# Editing a nanobody against a limonene-1,2-epoxide hydrolase domain

The target is a limonene-1,2-epoxide hydrolase domain-containing protein from Mycobacteriaceae.

Target sequence: MKPIEGIDGIRAIFRAFLDAFSYAKLDVVTLAAEPGLVLAERIDYFTMNDGRKVELPVTGVFVVKNGEITRFTDYFDLADFERQSGFKL

Starting nanobody, numbered sequentially along the chain: QVQLQESGGGLVQAGESLRLSCAASGGKFKIYASGWFRQAPGKEREFVASINGNGRPNYAMDFVKGRFTISRDNSKNTLYLQMNSLKPEDTAVYYCAALGVSKRGKIAEESLYWGQGTQVTVSS

Predicted complex (target, then binder):
């Protein structure tokens, strides 16, 4: 049995990633939903801690059970993100 | 395939220090965030500290009193947790975790990698 907290663990590390910038807003471009499943095409707007502004198209798939997201996947252009954000690893 | 391996745990006396290490290896990946978690017997895994790709740390409130310091050496692809002034309540298995992103720009629950854990035991 894996150490668990799949969604909760990724949320904690994801919050650490998000702490690299200040979130400004998110614009939903296309939304499709049915019971238990949400697909959202959106544009995320945020500012890196060094002042760089990022405008990033993201498409997400979310599986929802009992009012909670139990699985998610975000797709985006990594080169675009790195170019705008200045992240280099 | 990213693999994380913790080391540096052990048995120490209250007031002593330990430095945990987490070495990342395998595959082609970029780590955008990483962190330390711990799990004491009978308790749920809890967040200790994290550090993102630009080096900014974040700490759970209880650890902000200056006892723990997270750091990262990108040249060695290694994450550290310096733990000073250890107390018996710090006894736990410590796990490292990392958010690894492939060049295709995908972040999902399988983008999170966990180590196997290293035991820290602090006796009074």
């Amino acid at each position: 049995m894996k150490p668990i907290e799949g969604i909760d663990g990724i949320r904690a590390i994801f919050r650490a990633f998000l702490d690299a910038f200040s979130y400004a807003k998110l614009d939903v471009v296309t939304l499709a939903a049915e019971p238990g499943l949400v697909l959202a095409e959106r544009i995320d707007y945020f500012t890196m801690n060094d002042g760089r502004k990022v405008e990033l198209p993201v498409t997400g798939v979310f599986v929802v059970k009992n009012g909670e997201i139990t699985r998610f996947t975000d797709y985006f252009d990594l080169a675009d993100f790195e170019r705008q954000s200045g992240f280099k690893l | 395939q990213v693999q994380l391996q913790e080391s540096g745990g052990g048995l120490v006396q209250a007031g002593e220090s330990l430095r945990l290490s987490c070495a990342a290896s395998g595959g082609k990946f970029k780590i955008y965030a990483s962190g330390w978690f711990r799990q004491a017997p009978g308790k749920e895994r809890e967040f200790v500290a994290s550090i993102n790709g630009n080096g900014r740390p974040n700490y759970a409130m209880d650890f902000v009193k200056g006892r723990f310091t997270i750091s990262r050496d990108n040249s060695k692809n290694t994450l550290y947790l310096q733990m000073n002034s250890l107390k018996p309540e710090d006894t736990a298995v410590y796990y490292c975790a990392a958010l690894g992103v492939s060049k295709r720009g995908k972040i999902a629950e399988e983008s999170l990698y966990w180590g196997q854990g290293t035991q820290v035991t602090v006796s009074s």

Every structure and outcome here is a computed prediction, and no binding has been measured.

Round 1. Asn58 to Arg and Leu112 to Phe give a large predicted gain and become the running best. In CDR2, Asn58 only grazes the target's Asp19, whereas arginine forms a salt bridge with it, despite lying against target Arg15. In CDR3, Phe112 keeps leucine's contacts with target Ile10 and Ile13 and reaches Phe14. Either the charge pairing or the broader hydrophobic surface could be responsible.

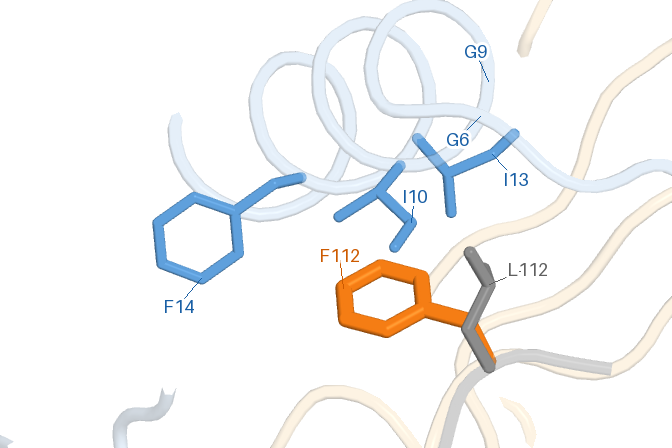
Leu112 to Phe near target Ile10, Ile13 and Phe14, with the old side chain gray, the new one orange and target residues blue. Only one of the repeated predictions is pictured each time, with dashes for its possible hydrogen bonds; some don't hold up in repeat predictions, and the text doesn't count them.

Round 2. With Lys106 to Arg and Phe112 to Leu, the modelled interaction gets weaker, so both are dropped. Either basic CDR3 side chain at 106 rests on target Thr73 and Tyr75. Leu112 gives up target Phe14, which makes the missing ring the likelier cause, although the binder's Leu99 and Ile107 regain that contact.

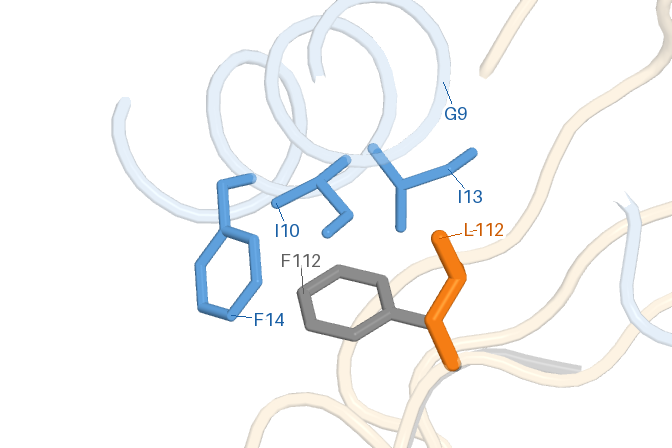
Phe112 to Leu beside target Ile10, Ile13 and Phe14.

Round 3. Tyr32 to Leu and Lys103 to Arg leave the score about level, and neither is kept. In CDR1, leucine retains tyrosine's contacts with target Phe17, Phe81, Phe87 and Leu89, but loses Leu78 and the hydrogen bond to Glu82. That bond therefore looks dispensable. In CDR3, residue 103 only brushes target Leu78 in either form.

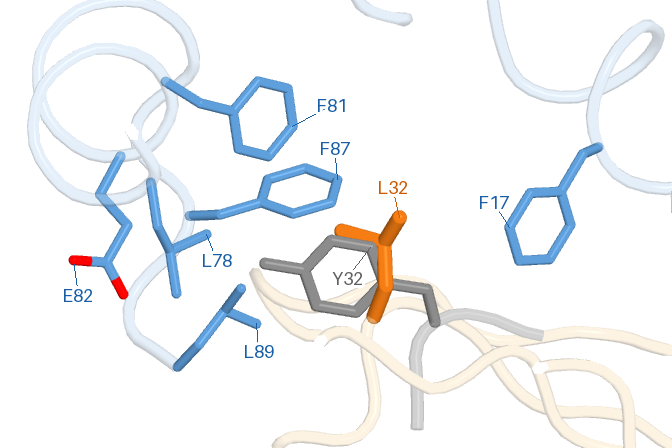
Tyr32 to Leu among target Phe17, Leu78, Phe81, Glu82, Phe87 and Leu89.

Round 4. Tyr32 to Leu with Lys106 to Arg is superior by the score, and both enter the running best. Leu32 sits against target Phe81, Phe87 and Leu89, while Arg106 keeps lysine's partners. Elsewhere, binder Phe47 gains target Ala16 and binder Asn52 gains target Phe87. These small adjustments may help, but the contacts offer no clear explanation.

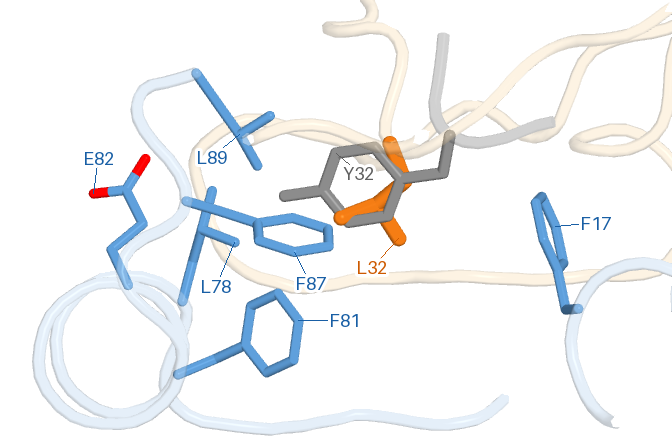
Tyr32 to Leu with target Phe17, Phe81, Phe87 and Leu89 nearby.

Round 5. Asn54 to Arg and Val101 to Leu bring a large predicted loss and are discarded. Arg54 in CDR2 stays on target Phe87 and adds hydrogen bonds to the backbone of Ser85 and Gly86. Leu101 in CDR3 keeps target Phe76 but trades Leu78 for Leu89. The longer side chains may fit poorly, and the added hydrogen bonds do not rescue the pair.

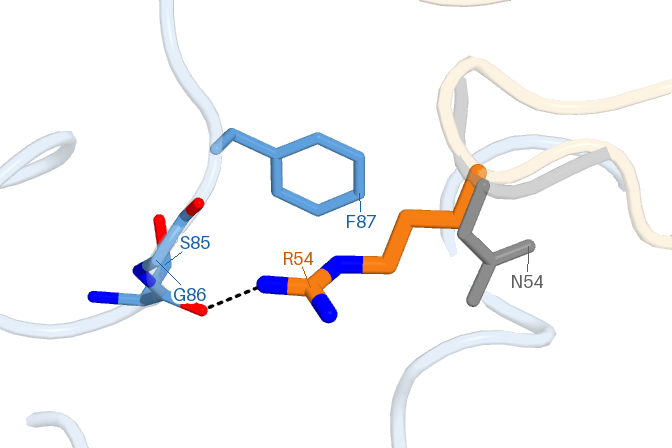
Asn54 to Arg near target Ser85, Gly86 and Phe87, with the old binder overlaid on the new pose.

Round 6. After Lys30 to Tyr and Val101 to Ile, the modelled interface deteriorates sharply, and the running best stands. Tyr30 in CDR1 touches target Phe87, giving up lysine's packing and hydrogen bond with Leu89. Ile101 loses target Leu78, as leucine did, while reaching Phe81 and Leu89. The binder shifts, perhaps because this site poorly accommodates extra bulk.

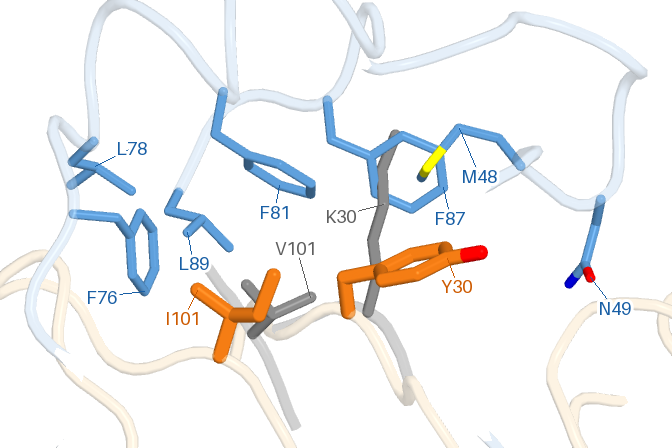
Val101 to Ile and Lys30 to Tyr near target Phe76, Leu78, Phe81, Phe87 and Leu89, with the old binder overlaid on the new pose.

Round 7. Ala33 to Ile with Arg58 to Ile is computed to be unfavorable and is set aside. In CDR1, the larger residue 33 still meets just target Phe17. Ile58 touches target Ala20 but cannot replace arginine's salt bridge to Asp19 or its hydrogen bond to the Ala16 backbone. Crowding at 33 or the lost polar contacts could explain this.

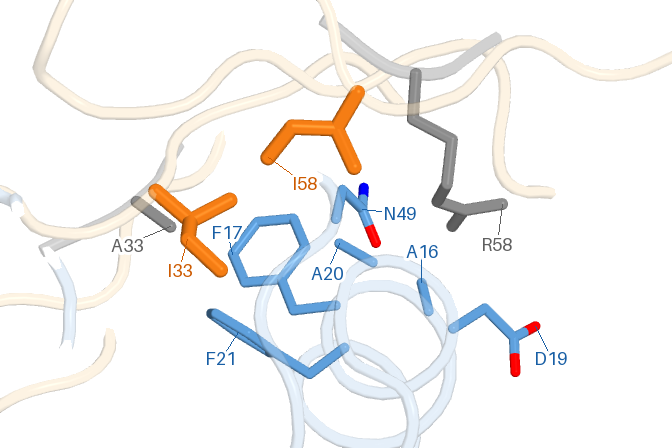
Arg58 to Ile and Ala33 to Ile around target Ala16, Phe17, Asp19 and Ala20.

Round 8. Gly53 to Asn and Phe112 to Leu are inferior by the score, so neither stays. Asn53 in CDR2 reaches target Phe87, Leu89 and the Lys88 backbone, which glycine scarcely touches. Leu112 gains target Gly9 but loses Phe72, and the binder shifts. Leucine at 112 again accompanies a loss, suggesting that the ring matters.

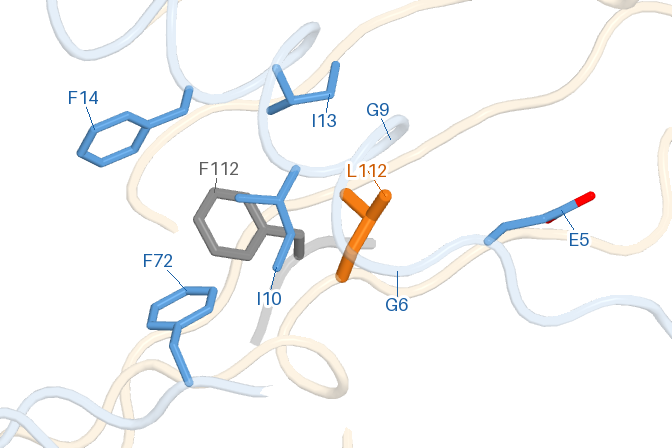
Phe112 to Leu near target Gly9, Ile10, Ile13 and Phe72.

Round 9. Lys30 to Glu and Val101 to Gly produce a large predicted loss and are rejected. The model cannot place this variant reliably, so its contacts are unknown. Glycine removes the side chain that meets target Phe76 and Leu78, and glutamate reverses the charge beside Leu89. Either could be disruptive.

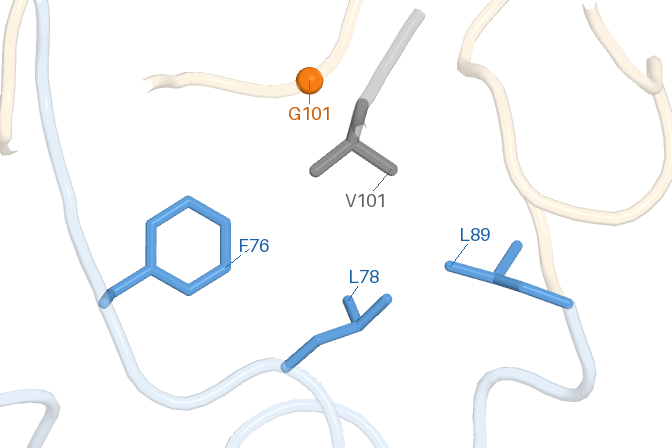
Val101 to Gly near target Phe76, Leu78 and Leu89, with the variant overlaid on the earlier design's pose.

Round 10. With Leu99 to Ile and Ile107 to Tyr, the modelled interaction weakens, leaving the running best unchanged. In CDR3, residue 99 moves from target Phe17 to Ile13 and Phe14. Tyr107 rests on target Tyr75, losing isoleucine's packing on Phe76 and its backbone hydrogen bond with Asp74. The binder shifts, possibly because the loop sits differently along this target strand.

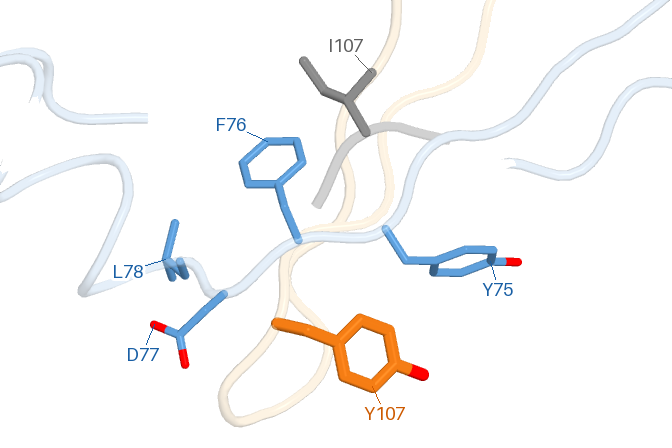
Ile107 to Tyr beside target Tyr75 and Phe76, with the old binder overlaid on the new pose.

Round 11. Ile107 to Gln and Phe112 to Tyr yield a predicted loss and are not kept. Tyr112 preserves the ring's contacts and adds a backbone hydrogen bond with target Phe72. As the binder shifts, Gln107 exchanges target Asp74 and Phe76 for Tyr75, just as tyrosine did. This makes position 107 the stronger suspect.

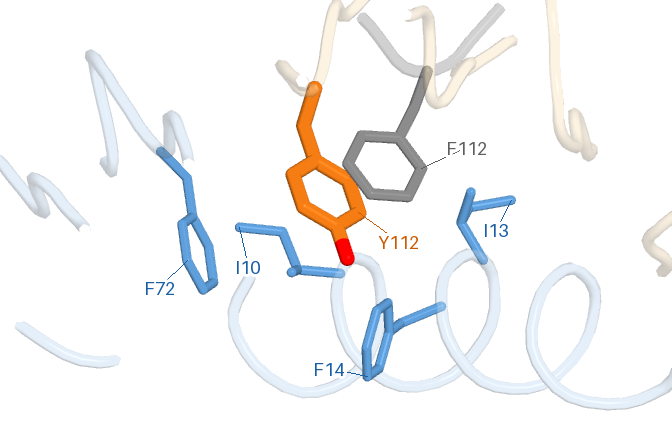
Phe112 to Tyr among target Ile10, Ile13, Phe14 and Phe72.

Round 12. Gly53 to Leu with Ile107 to Asp is computed to be unfavorable, and both are dropped. The binder adopts a different pose, with Leu53 on target Phe87. Asp107 loses isoleucine's strand contacts and lies near target Asp77, where like charges plausibly repel.

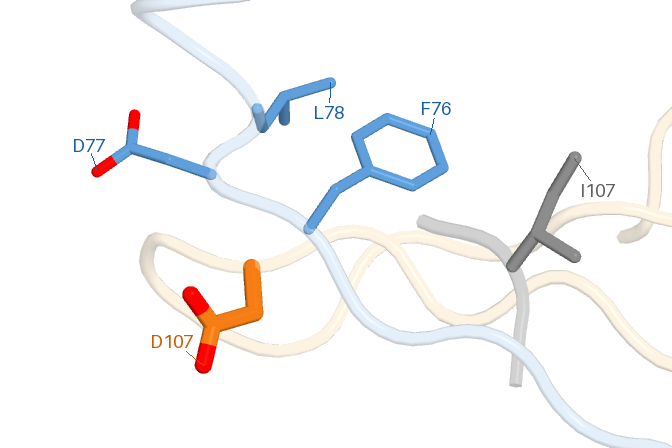
Ile107 to Asp near target Phe76, Asp77 and Leu78, with the old binder overlaid on the new pose.

Round 13. With Gly53 to Phe and Lys103 to Arg, the modelled interface improves, giving a new running best. Where glycine offers almost nothing, Phe53 nestles among target Phe17, Ala20, Met48, Phe81, Phe87 and Leu89. The binder shifts and its Leu32 leaves target Phe81 and Phe87. Arg103 still only skims target Leu78, so the ring filling this hydrophobic patch is the probable source of the gain.

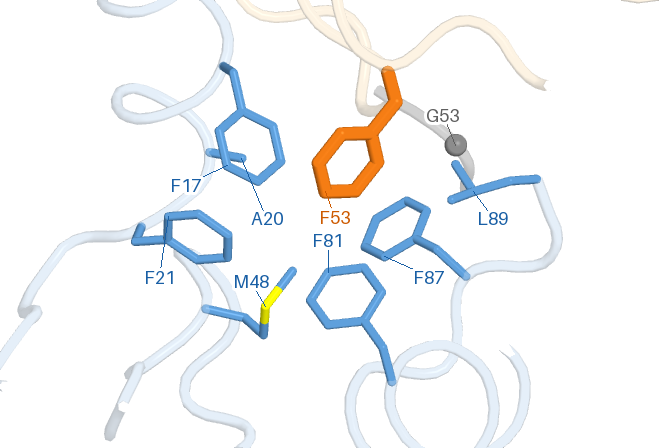
Gly53 to Phe among target Phe17, Ala20, Phe21, Met48, Phe81, Phe87 and Leu89.

Round 14. Leu32 to Phe and Gly35 to Arg are far inferior by the score and are discarded. Phe32 keeps target Phe17 and swaps Leu89 for Phe81. In CDR1, Gly35 lies just within reach of target Ile13, whereas arginine pairs with Asp19 but also approaches Arg15. The binder shifts, suggesting that bulk or charge repulsion outweighs the new salt bridge.

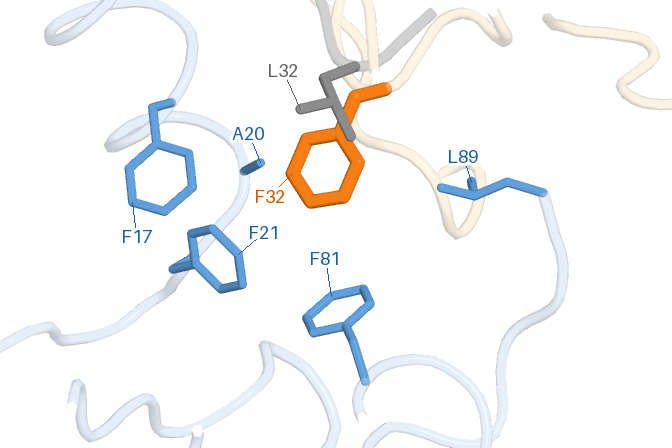
Leu32 to Phe near target Phe17, Phe81 and Leu89.

Round 15. Ala108 to Gly and Glu110 to Ala make the modelled interaction stronger, and both join the running best. Previously, Ala108 rests on target Thr73 and Glu110 has no stable partner. Now the binder shifts, and Gly108 and Ala110 form backbone hydrogen bonds with target Phe76 and Asp74, respectively. Smaller, uncharged residues probably let CDR3 lie closely along this acidic strand. Binder Arg103 also settles against target Leu78.

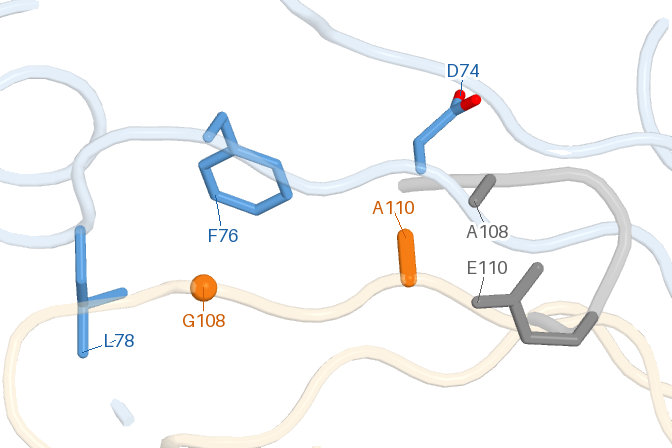
Ala108 to Gly and Glu110 to Ala beside target Asp74, Phe76 and Leu78, with the old binder overlaid on the new pose.

Round 16. Phe29 to Ile and Arg58 to Leu are about neutral by the score and are not adopted. Residue 29 in CDR1 has no lasting target contact in either form. Leu58 gives up the salt bridge to target Asp19, but binder Arg56 forms one instead. This may compensate, so arginine at 58 does not appear essential.

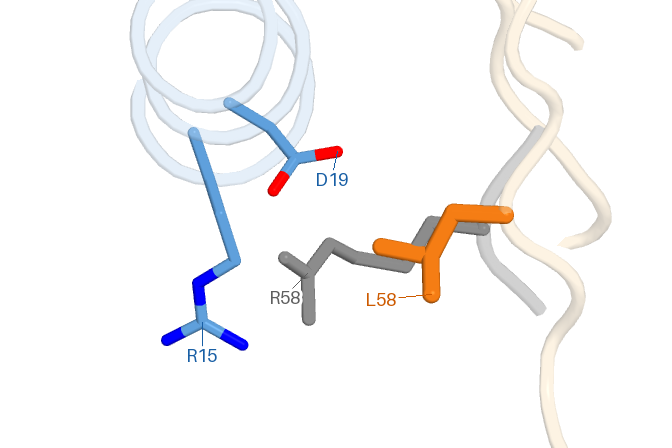
Arg58 to Leu near target Arg15 and Asp19.

Round 17. Ser50 to Thr and Gly108 to Glu result in a predicted loss, and neither is kept. Thr50 in CDR2 meets target Ala12 and Ala16, which serine hardly reaches. Glu108 touches target Leu78 but loses the backbone bond to Phe76 and approaches Asp77. Binder Arg103 also loses its salt bridge to target Glu82. As in round 12, repulsion from Asp77 is a plausible cause.

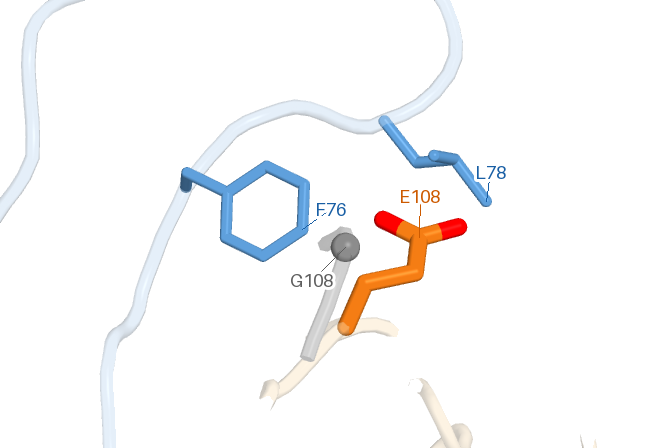
Gly108 to Glu beside target Phe76 and Leu78.

The overall best design comes from round 15 and is far superior to the start by the score, with a confidently predicted interface. It carries Tyr32 to Leu, Gly53 to Phe, Asn58 to Arg, Lys103 to Arg, Lys106 to Arg, Ala108 to Gly, Glu110 to Ala and Leu112 to Phe.

Final sequence: QVQLQESGGGLVQAGESLRLSCAASGGKFKILASGWFRQAPGKEREFVASINFNGRPRYAMDFVKGRFTISRDNSKNTLYLQMNSLKPEDTAVYYCAALGVSRRGRIGEASFYWGQGTQVTVSS

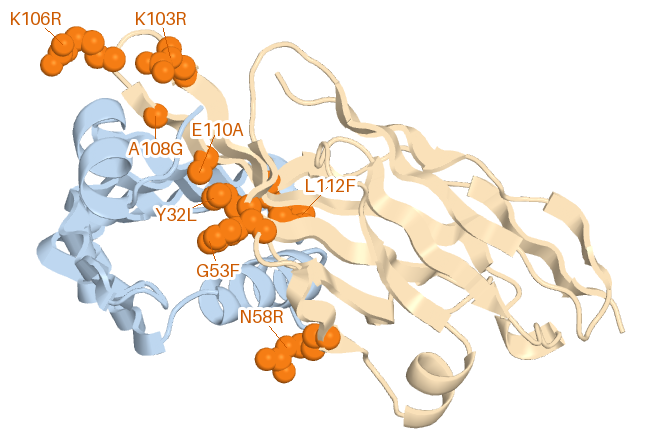
The final complex, with the target pale blue, the binder pale orange and side chains that differ from the start as orange spheres.

The predictions favor a binder that covers the target's hydrophobic patches and follows its exposed strand, although paired edits leave individual contributions uncertain. Phenylalanine suits binder position 53, against target Phe17, Ala20, Phe21 and Phe87, and position 112, against target Ile10, Ile13 and Phe72. Moderate aliphatic side chains suit binder positions 32 (Leu), 99 (Leu), 101 (Val) and 107 (Ile). Small residues at 108 and 110 accompany backbone pairing with target Phe76 and Asp74. Arginines at binder 58 and 103 complement target Asp19 and Glu82, though the first appears replaceable.

The same predictions argue against acidic side chains at binder 107 or 108, near target Asp77, and against losing the ring at 112. Replacing binder Lys30, Val101 or Ile107, or enlarging Ala33 or Gly35, also accompanies a predicted loss in every case tried.